Student: The target is glycine cleavage system H protein from a Bacillota bacterium.

Its sequence is: MYPEELNYHKEHTWVKKEGNEALIGITKYAVEQLGEILFVEMPDEDDDIEKGEEFGVVESSKVASDLIAPISGELLEINEDVEDDPDLLSEAPYDSWIIKVKIEDEEEFESLLESKDYKAQLD

The starting nanobody is: QVQLQESGGGLVQPGGSLRLSCAASGSDFSFDIMGWYRQAPGKQRELVAAIRSDGKTRYADSVKGRFTISRDNAKNTVYLQMNSLKPEDTAVYYCTAVDYSVREIYWGQGTQVTVSS

This is the structural model for those sequences.
Amino acid sequence: MYPEELNYHKEHTWVKKEGNEALIGITKYAVEQLGEILFVEMPDEDDDIEKGEEFGVVESSKVASDLIAPISGELLEINEDVEDDPDLLSEAPYDSWIIKVKIEDEEEFESLLESKDYKAQLD
Amino acid sequence: QVQLQESGGGLVQPGGSLRLSCAASGSDFSFDIMGWYRQAPGKQRELVAAIRSDGKTRYADSVKGRFTISRDNAKNTVYLQMNSLKPEDTAVYYCTAVDYSVREIYWGQGTQVTVSS
Repeated sequence: MYPEELNYHKEHTWVKKEGNEALIGITKYAVEQLGEILFVEMPDEDDDIEKGEEFGVVESSKVASDLIAPISGELLEINEDVEDDPDLLSEAPYDSWIIKVKIEDEEEFESLLESKDYKAQLD
Repeated sequence: QVQLQESGGGLVQPGGSLRLSCAASGSDFSFDIMGWYRQAPGKQRELVAAIRSDGKTRYADSVKGRFTISRDNAKNTVYLQMNSLKPEDTAVYYCTAVDYSVREIYWGQGTQVTVSS
């Protein structure tokens, strides 16, 4: 249940690399911990994204949780469909990217977890 | 102790309007999210609308363009203006308030809305 073609961060974000760009979303594990998602707070259009720092917030009926950037990059796009309909994150977390970035540091991408290693850390 | 009290429900003809109100007592602070859920007989409870303390809103697809949620933070009160009502909107409507600092969601007792000829 954790696609092998994706890379993962310990704070439960995933990365799909597309050339020098990447899509970023949250894992099924994160969705399960959050419960019913009510709002997603997106970064501002011109914000820079820095690895390990918050880029947004997910608010559920239980908790507000920071979205932690798995890699650094220039913000290219937010997914307005997810902003308008946060249920997409629960329905299809791996199809529901939140932001798209231009990759700034390839070494950060190379340090991300593969599916097997991410799954092993969920204990 | 936080208590939520709904009002404004009732019987209305299709195409009609109702305005629901819900006041929270027992708290001097604004809640992070206030909202409305509904449950029709034999169906699961579903989100109708939610509103953050800063005024950002979310609506279920089935009510977009017909319902408007608003809140008055000073009164700890949330409102639901329901226009162009349809028989499918018939349900018990529950007010909710979310307080992340204590990880609590509070529920009202519900108010019946019936849309019928």

Tutor: Every structure and binding outcome here comes from computation, with nothing measured.

Student: Numbering the binder sequentially, Ala50 in CDR2 rests against the target's Phe39. If Ala50→Trp goes in, is the predicted complex more or less stable?

Tutor: Much less stable, and no reliable pose emerges. Alanine's methyl group already reaches Phe39, so there is probably no room for an indole ring. The starting design remains the baseline.

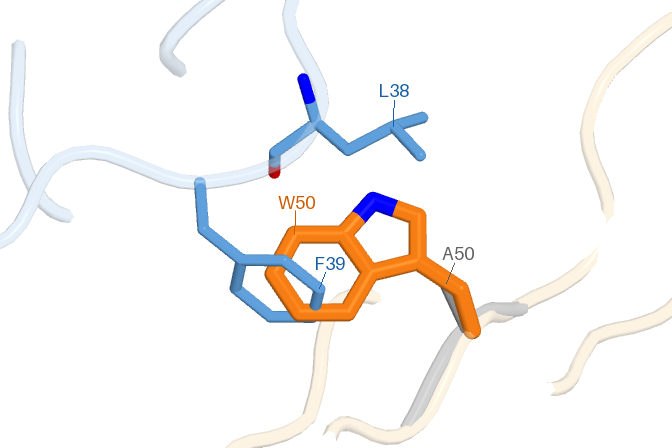
Ala50→Trp is laid onto the earlier pose beside target Leu38 and Phe39, with the old side chain gray, the new one orange and target residues blue. Throughout, dashed lines are the polar contacts of just the one model drawn; the text follows the consensus of the predictions, so the two can differ.

Student: The binder's Ile33, in CDR1, packs against Leu38 and Phe39 on a target strand. Assume Ile33→Phe is introduced. Is binding predicted to drop?

Tutor: Yes, sharply, and the binder cannot be placed with confidence. Both side chains are hydrophobic, which suggests that shape matters here as well.

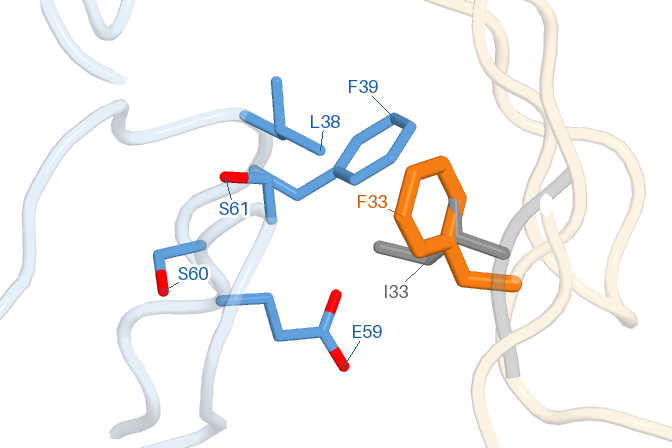
Ile33→Phe is shown with target Leu38, Phe39, Glu59, Ser60 and Ser61.

Student: Val98 in CDR3 only grazes the target's Ser61. What's the predicted effect of Val98→Ile on binding?

Tutor: Positive. Isoleucine packs against Ser61, probably because its extra carbon closes a small gap while preserving valine's branching. The binder's Asp61 also no longer sits near the like-charged target Asp85. This variant becomes the baseline.

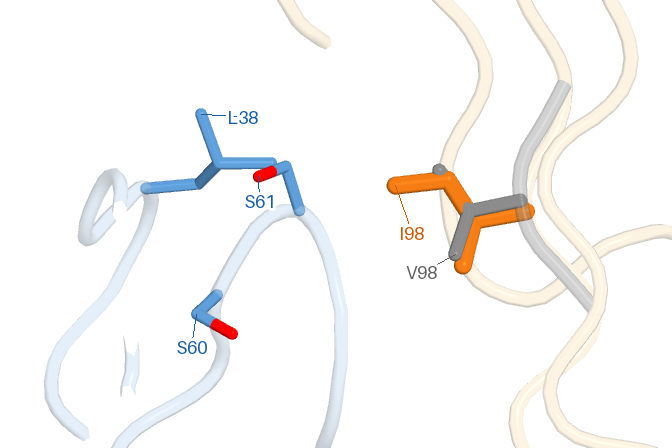
Val98→Ile is shown with target Leu38, Ser60 and Ser61.

Student: The binder's Thr57 skims target Phe39, while its Tyr100 lies against Glu59, Val63 and Ala64 and hydrogen-bonds to the Ser60 backbone. Which way does predicted affinity move with Thr57→Trp + Tyr100→Leu?

Tutor: Steeply downward. Trp57 still only skims Phe39, and Leu100 keeps just the Glu59 contact. Losing tyrosine's broad ring and hydrogen bond is a plausible cause, though the tryptophan could contribute. Neither is kept.

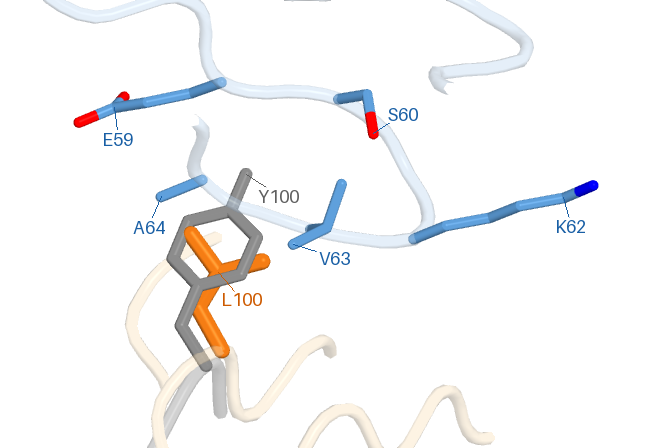
Tyr100→Leu is shown with target Glu59, Ser60, Lys62, Val63 and Ala64.

Student: In CDR2, Lys56 packs on target Phe39 and forms a salt bridge with Glu83. Arg58 touches Leu38, Phe39 and Pro86, bonds to the backbone of Ile37 and Leu38, and pairs with Asp87. Could Lys56→Arg + Arg58→Lys boost predicted binding?

Tutor: Yes, it likely does, and both join the baseline. Arg56 stays on Phe39 and trades the Glu83 bridge for a hydrogen bond to the target's Val40 backbone. Lys58 gives up Pro86 and the Leu38 hydrogen bond but keeps the rest. Arginine's branched, donor-rich tip may suit the strand's edge at 56, although the two mutations' effects can't be separated.

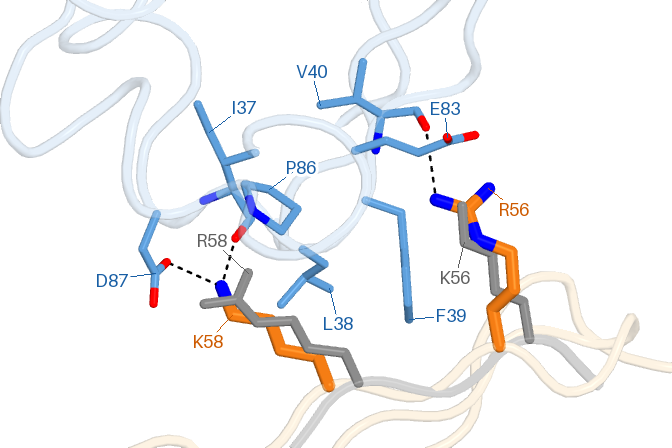
Lys56→Arg + Arg58→Lys is shown with target Ile37, Leu38, Phe39, Val40, Glu83, Pro86 and Asp87.

Student: Binder Ile33 covers target Leu38 and Phe39, and Tyr100 spans Glu59, Ser60, Val63 and Ala64. How does Ile33→Val + Tyr100→Ala alter the modelled interaction?

Tutor: It is greatly diminished. Val33 touches Phe39 and Glu59 but loses Leu38, and Ala100 hardly reaches the target. The binder's Tyr37 loses its hydrogen bond to target Glu36, Ile98 leaves Ser61, and the binder's Asp32 comes near the like-charged Glu59. The smaller side chains seem to let the whole pose shift.

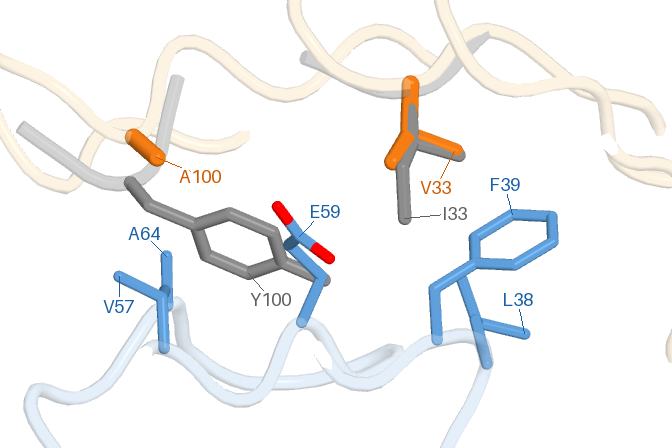
Ile33→Val + Tyr100→Ala is shown near target Leu38, Phe39, Val57, Glu59 and Ala64, with the old binder laid onto the new pose.

Student: Ile105 in CDR3 brushes the target's loop residues Ser61 and Lys62, beside the stretch that Tyr100 holds. With Tyr100→Ser + Ile105→Gly, is the predicted complex more or less stable?

Tutor: Far less stable. Ser100 makes only glancing contact with Glu59 and Ala64, and Gly105 with Lys62. Again the binder's Tyr37 loses its bond to Glu36, and its Asp32 approaches Glu59. Serine has a hydroxyl but presumably lacks tyrosine's reach, and glycine may loosen CDR3.

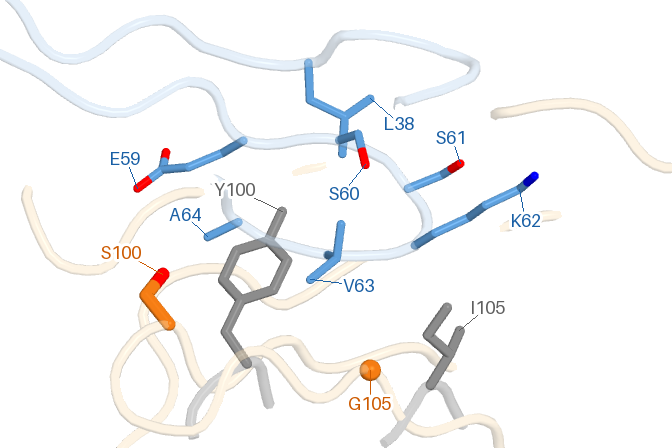
Tyr100→Ser + Ile105→Gly is shown with target Leu38 and the stretch from Glu59 to Ala64.

Student: The binder's Arg56 holds target Phe39 and the Val40 backbone, and Tyr100 still lies along Glu59 to Ala64. Assume Arg56→Ile + Tyr100→Asn is introduced. Is binding predicted to drop?

Tutor: Yes, by a lot. Ile56 cannot make the Val40 bond and scarcely meets Phe39. Asn100 hydrogen-bonds to target Glu41 and Glu59 but abandons Ser60, Val63 and Ala64. The binder also loses its Arg52 bridge to Glu41, its Tyr37 bond to Glu36 and its Ile33 contact with Leu38. The new polar contacts apparently can't repay all that, and the baseline stands.

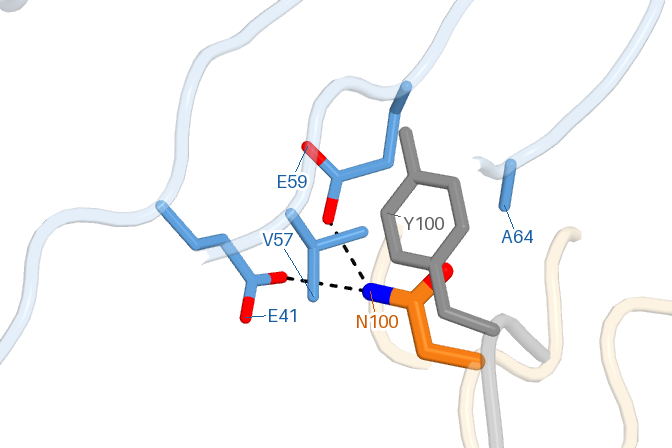
Tyr100→Asn is shown near target Glu41, Val57, Glu59 and Ala64, with the old binder laid onto the new pose.

Student: Arg52 in CDR2 lies on target Phe39 and forms salt bridges with Glu41 and Glu59, the latter also touched by Tyr100. What's the predicted effect of Arg52→Trp + Tyr100→Gln?

Tutor: Strongly negative, with no dependable pose. Tryptophan removes the positive charge facing two glutamates, and glutamine removes the ring at 100. Either loss could be responsible.

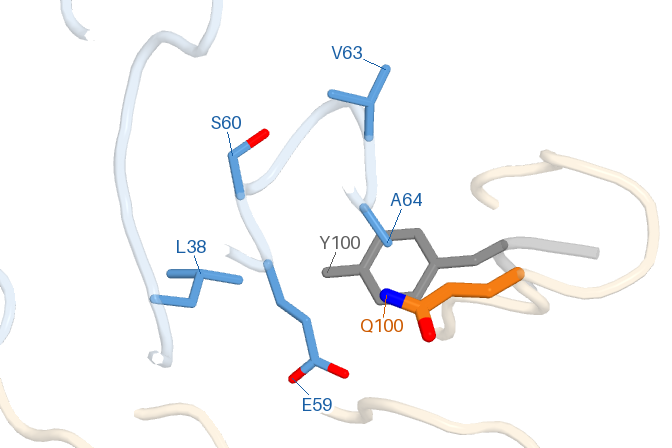
Tyr100→Gln is laid onto the earlier pose beside target Leu38, Glu59, Ser60, Val63 and Ala64.

Student: Binder Ile33 and Lys58 both contact target Leu38 and Phe39, and Lys58 also binds Asp87 and the Ile37 backbone. Where does predicted affinity go with Ile33→Leu + Lys58→Ala?

Tutor: Far downward, and the pose becomes uncertain. Alanine can supply neither lysine's charge nor its long hydrocarbon stem, while leucine branches differently from isoleucine. Both may weaken the hold on the same strand.

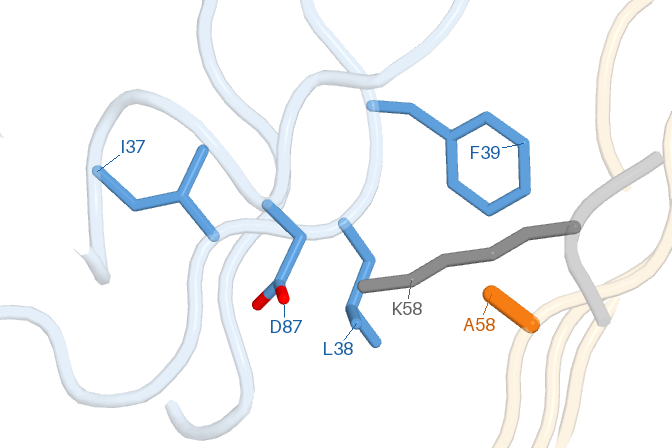
Lys58→Ala is shown with target Ile37, Leu38, Phe39 and Asp87.

Student: Could Ile33→Trp alone, at that contact with target Leu38 and Phe39, boost predicted binding?

Tutor: No, it likely reduces binding, though less severely than phenylalanine. Trp33 keeps both contacts and adds Ser61, while the binder's Ile98 moves from Ser61 to Lys62, perhaps nudged aside. So a large ring can fit here, and the contacts don't explain why phenylalanine fares worse. Ile33 stays.

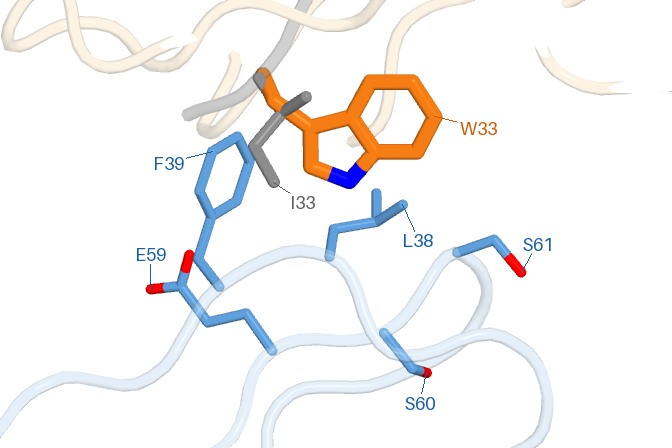
Ile33→Trp is shown with target Leu38, Phe39, Glu59, Ser60 and Ser61.

Student: With binder Ile33 on target Leu38 and Phe39, and Thr57 just brushing Phe39, how does Ile33→Arg + Thr57→Val alter the modelled interaction?

Tutor: It is severely diminished, leaving no trustworthy pose. Placing a charge against two hydrophobic side chains is probably costly, though valine's share is unknown.

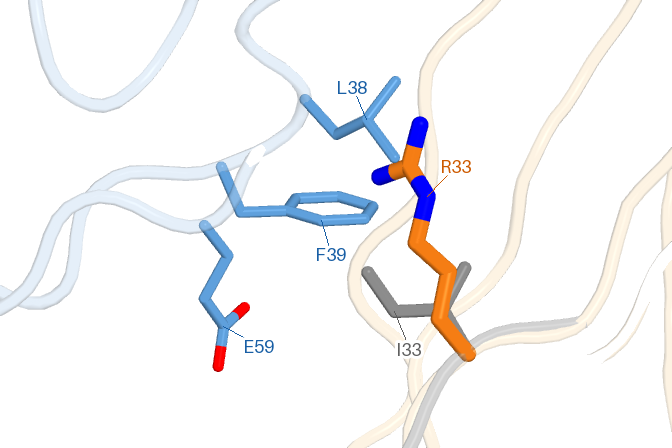
Ile33→Arg is laid onto the earlier pose beside target Leu38, Phe39 and Glu59.

Student: Binder Tyr100 contacts target Glu59, Ser60, Val63 and Ala64, and Ile105 grazes Ser61 and Lys62. Is the predicted complex more or less stable with Tyr100→Met + Ile105→Ser?

Tutor: Much less stable. Met100 packs on Glu59 and Ala64 but misses Val63 and the Ser60 bond, and Ser105 only brushes Ser61. The binder's Tyr37 again loses its bond to Glu36. A flexible hydrophobic chain seems a poor substitute for tyrosine, although Ser105 may contribute.

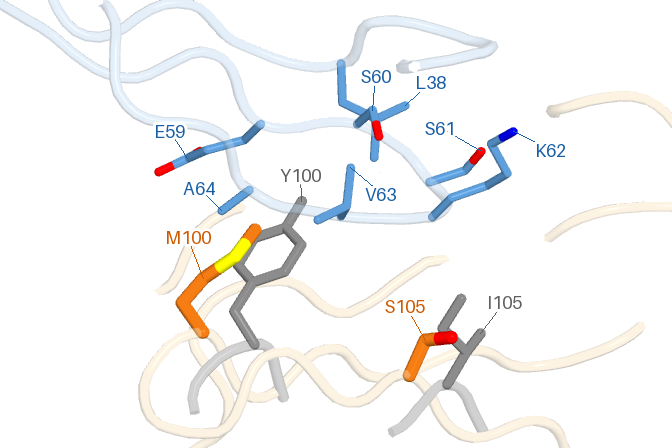
Tyr100→Met + Ile105→Ser is shown with target Leu38 and the stretch from Glu59 to Ala64.

Student: Binder Ile33 and Arg52 share target Phe39, with the first also on Leu38 and the second bridging Glu41 and Glu59. Assume Ile33→Tyr + Arg52→Tyr is introduced. Is binding predicted to drop?

Tutor: Yes, heavily, and no convincing pose is found. Tyrosine can hydrogen-bond to a glutamate but cannot balance its charge, and the ring at 33 may also disturb the packing.

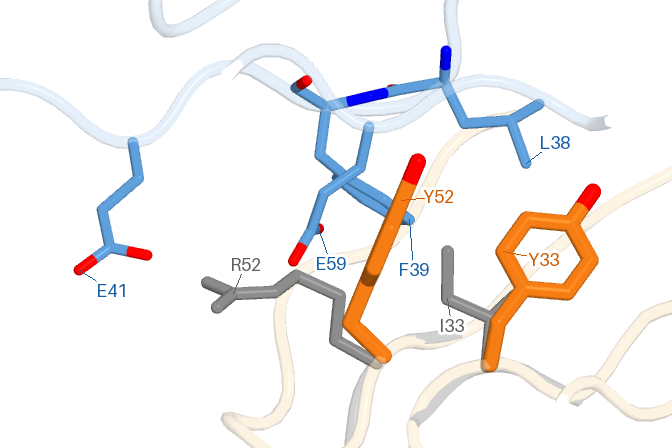
Ile33→Tyr + Arg52→Tyr is laid onto the earlier pose beside target Leu38, Phe39, Glu41 and Glu59.

Student: Given the light contact of binder Ile105 with target Ser61 and Lys62, what's the predicted effect of Ile105→Tyr?

Tutor: About neutral. Tyr105 packs against Lys62 and hydrogen-bonds to its backbone. The position evidently has room, but the new contacts bring no clear gain, for reasons they don't reveal. The baseline keeps isoleucine.

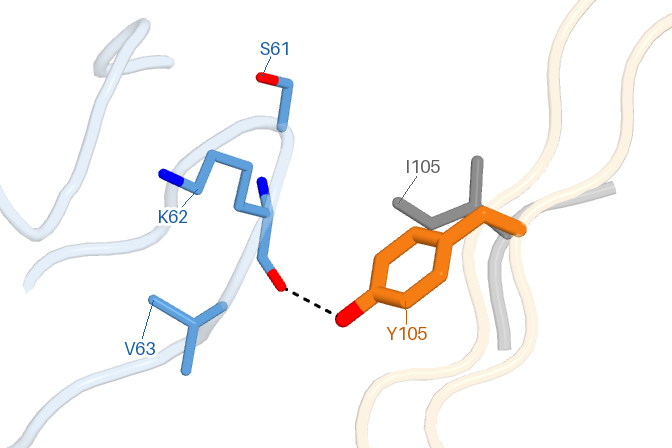
Ile105→Tyr is shown with target Ser61, Lys62 and Val63.

Student: Ser53 in CDR2 has no lasting contact with the target, and Ile105 still only grazes Ser61 and Lys62. Which way does predicted affinity move with Ser53→Arg + Ile105→Thr?

Tutor: Upward, and both are carried forward. Thr105 hydrogen-bonds to the target's Ser61 backbone, and the binder's Tyr100 now packs on Lys62 too. Threonine retains isoleucine's branching and adds a hydroxyl, which may settle CDR3 against the loop. Arg53 makes no steady contact, though its charge could help near this acidic target. Neither can take sole credit.

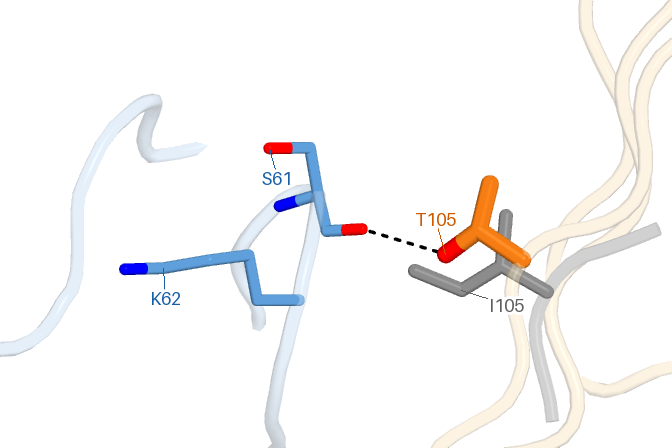
Ile105→Thr is shown with target Ser61 and Lys62.

Student: Which design is best overall?

Tutor: That last variant, which carries Ser53→Arg + Lys56→Arg + Arg58→Lys + Val98→Ile + Ile105→Thr. It has a confident modelled interface and is predicted to bind far better than the start.

Its sequence is: QVQLQESGGGLVQPGGSLRLSCAASGSDFSFDIMGWYRQAPGKQRELVAAIRRDGRTKYADSVKGRFTISRDNAKNTVYLQMNSLKPEDTAVYYCTAIDYSVRETYWGQGTQVTVSS

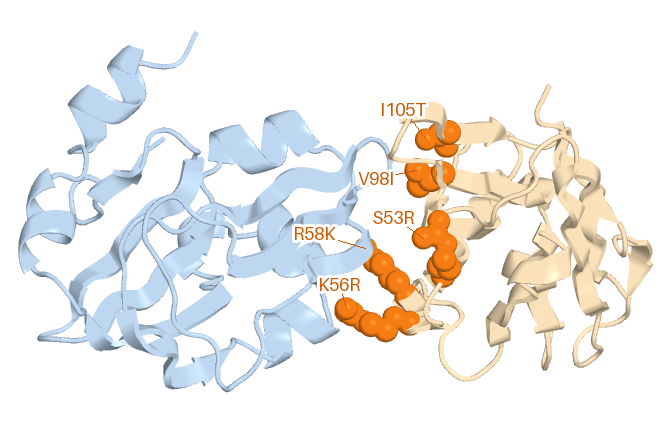
The whole final complex is shown with the target pale blue, the binder pale orange and the side chains that differ from the start as orange spheres.

Student: What does this target want from a binder?

Tutor: The predictions favor a close hydrophobic fit on its Leu38 and Phe39, with isoleucine at binder position 33 and a small residue at 50. Around that they favor long, positive side chains: Arg52 for target Glu41 and Glu59, Arg56 for the Val40 backbone, and Lys58 for Asp87 and the Ile37 backbone. The framework's Tyr37 adds a hydrogen bond to target Glu36.

Along the target's Glu59 to Ala64, they favor Tyr100 for its ring and hydrogen bond, with Ile98 packing on Ser61 and Thr105 bonding to its backbone.

They argue against bulk at binder position 50 and aromatic rings at 33. Replacing Tyr100, or removing the charge at 52, 56 or 58, also looks costly, though those mutations always come paired with another. Extra contacts alone need not improve predicted binding, and the favored mutations at the interface are modest ones that preserve the existing hold.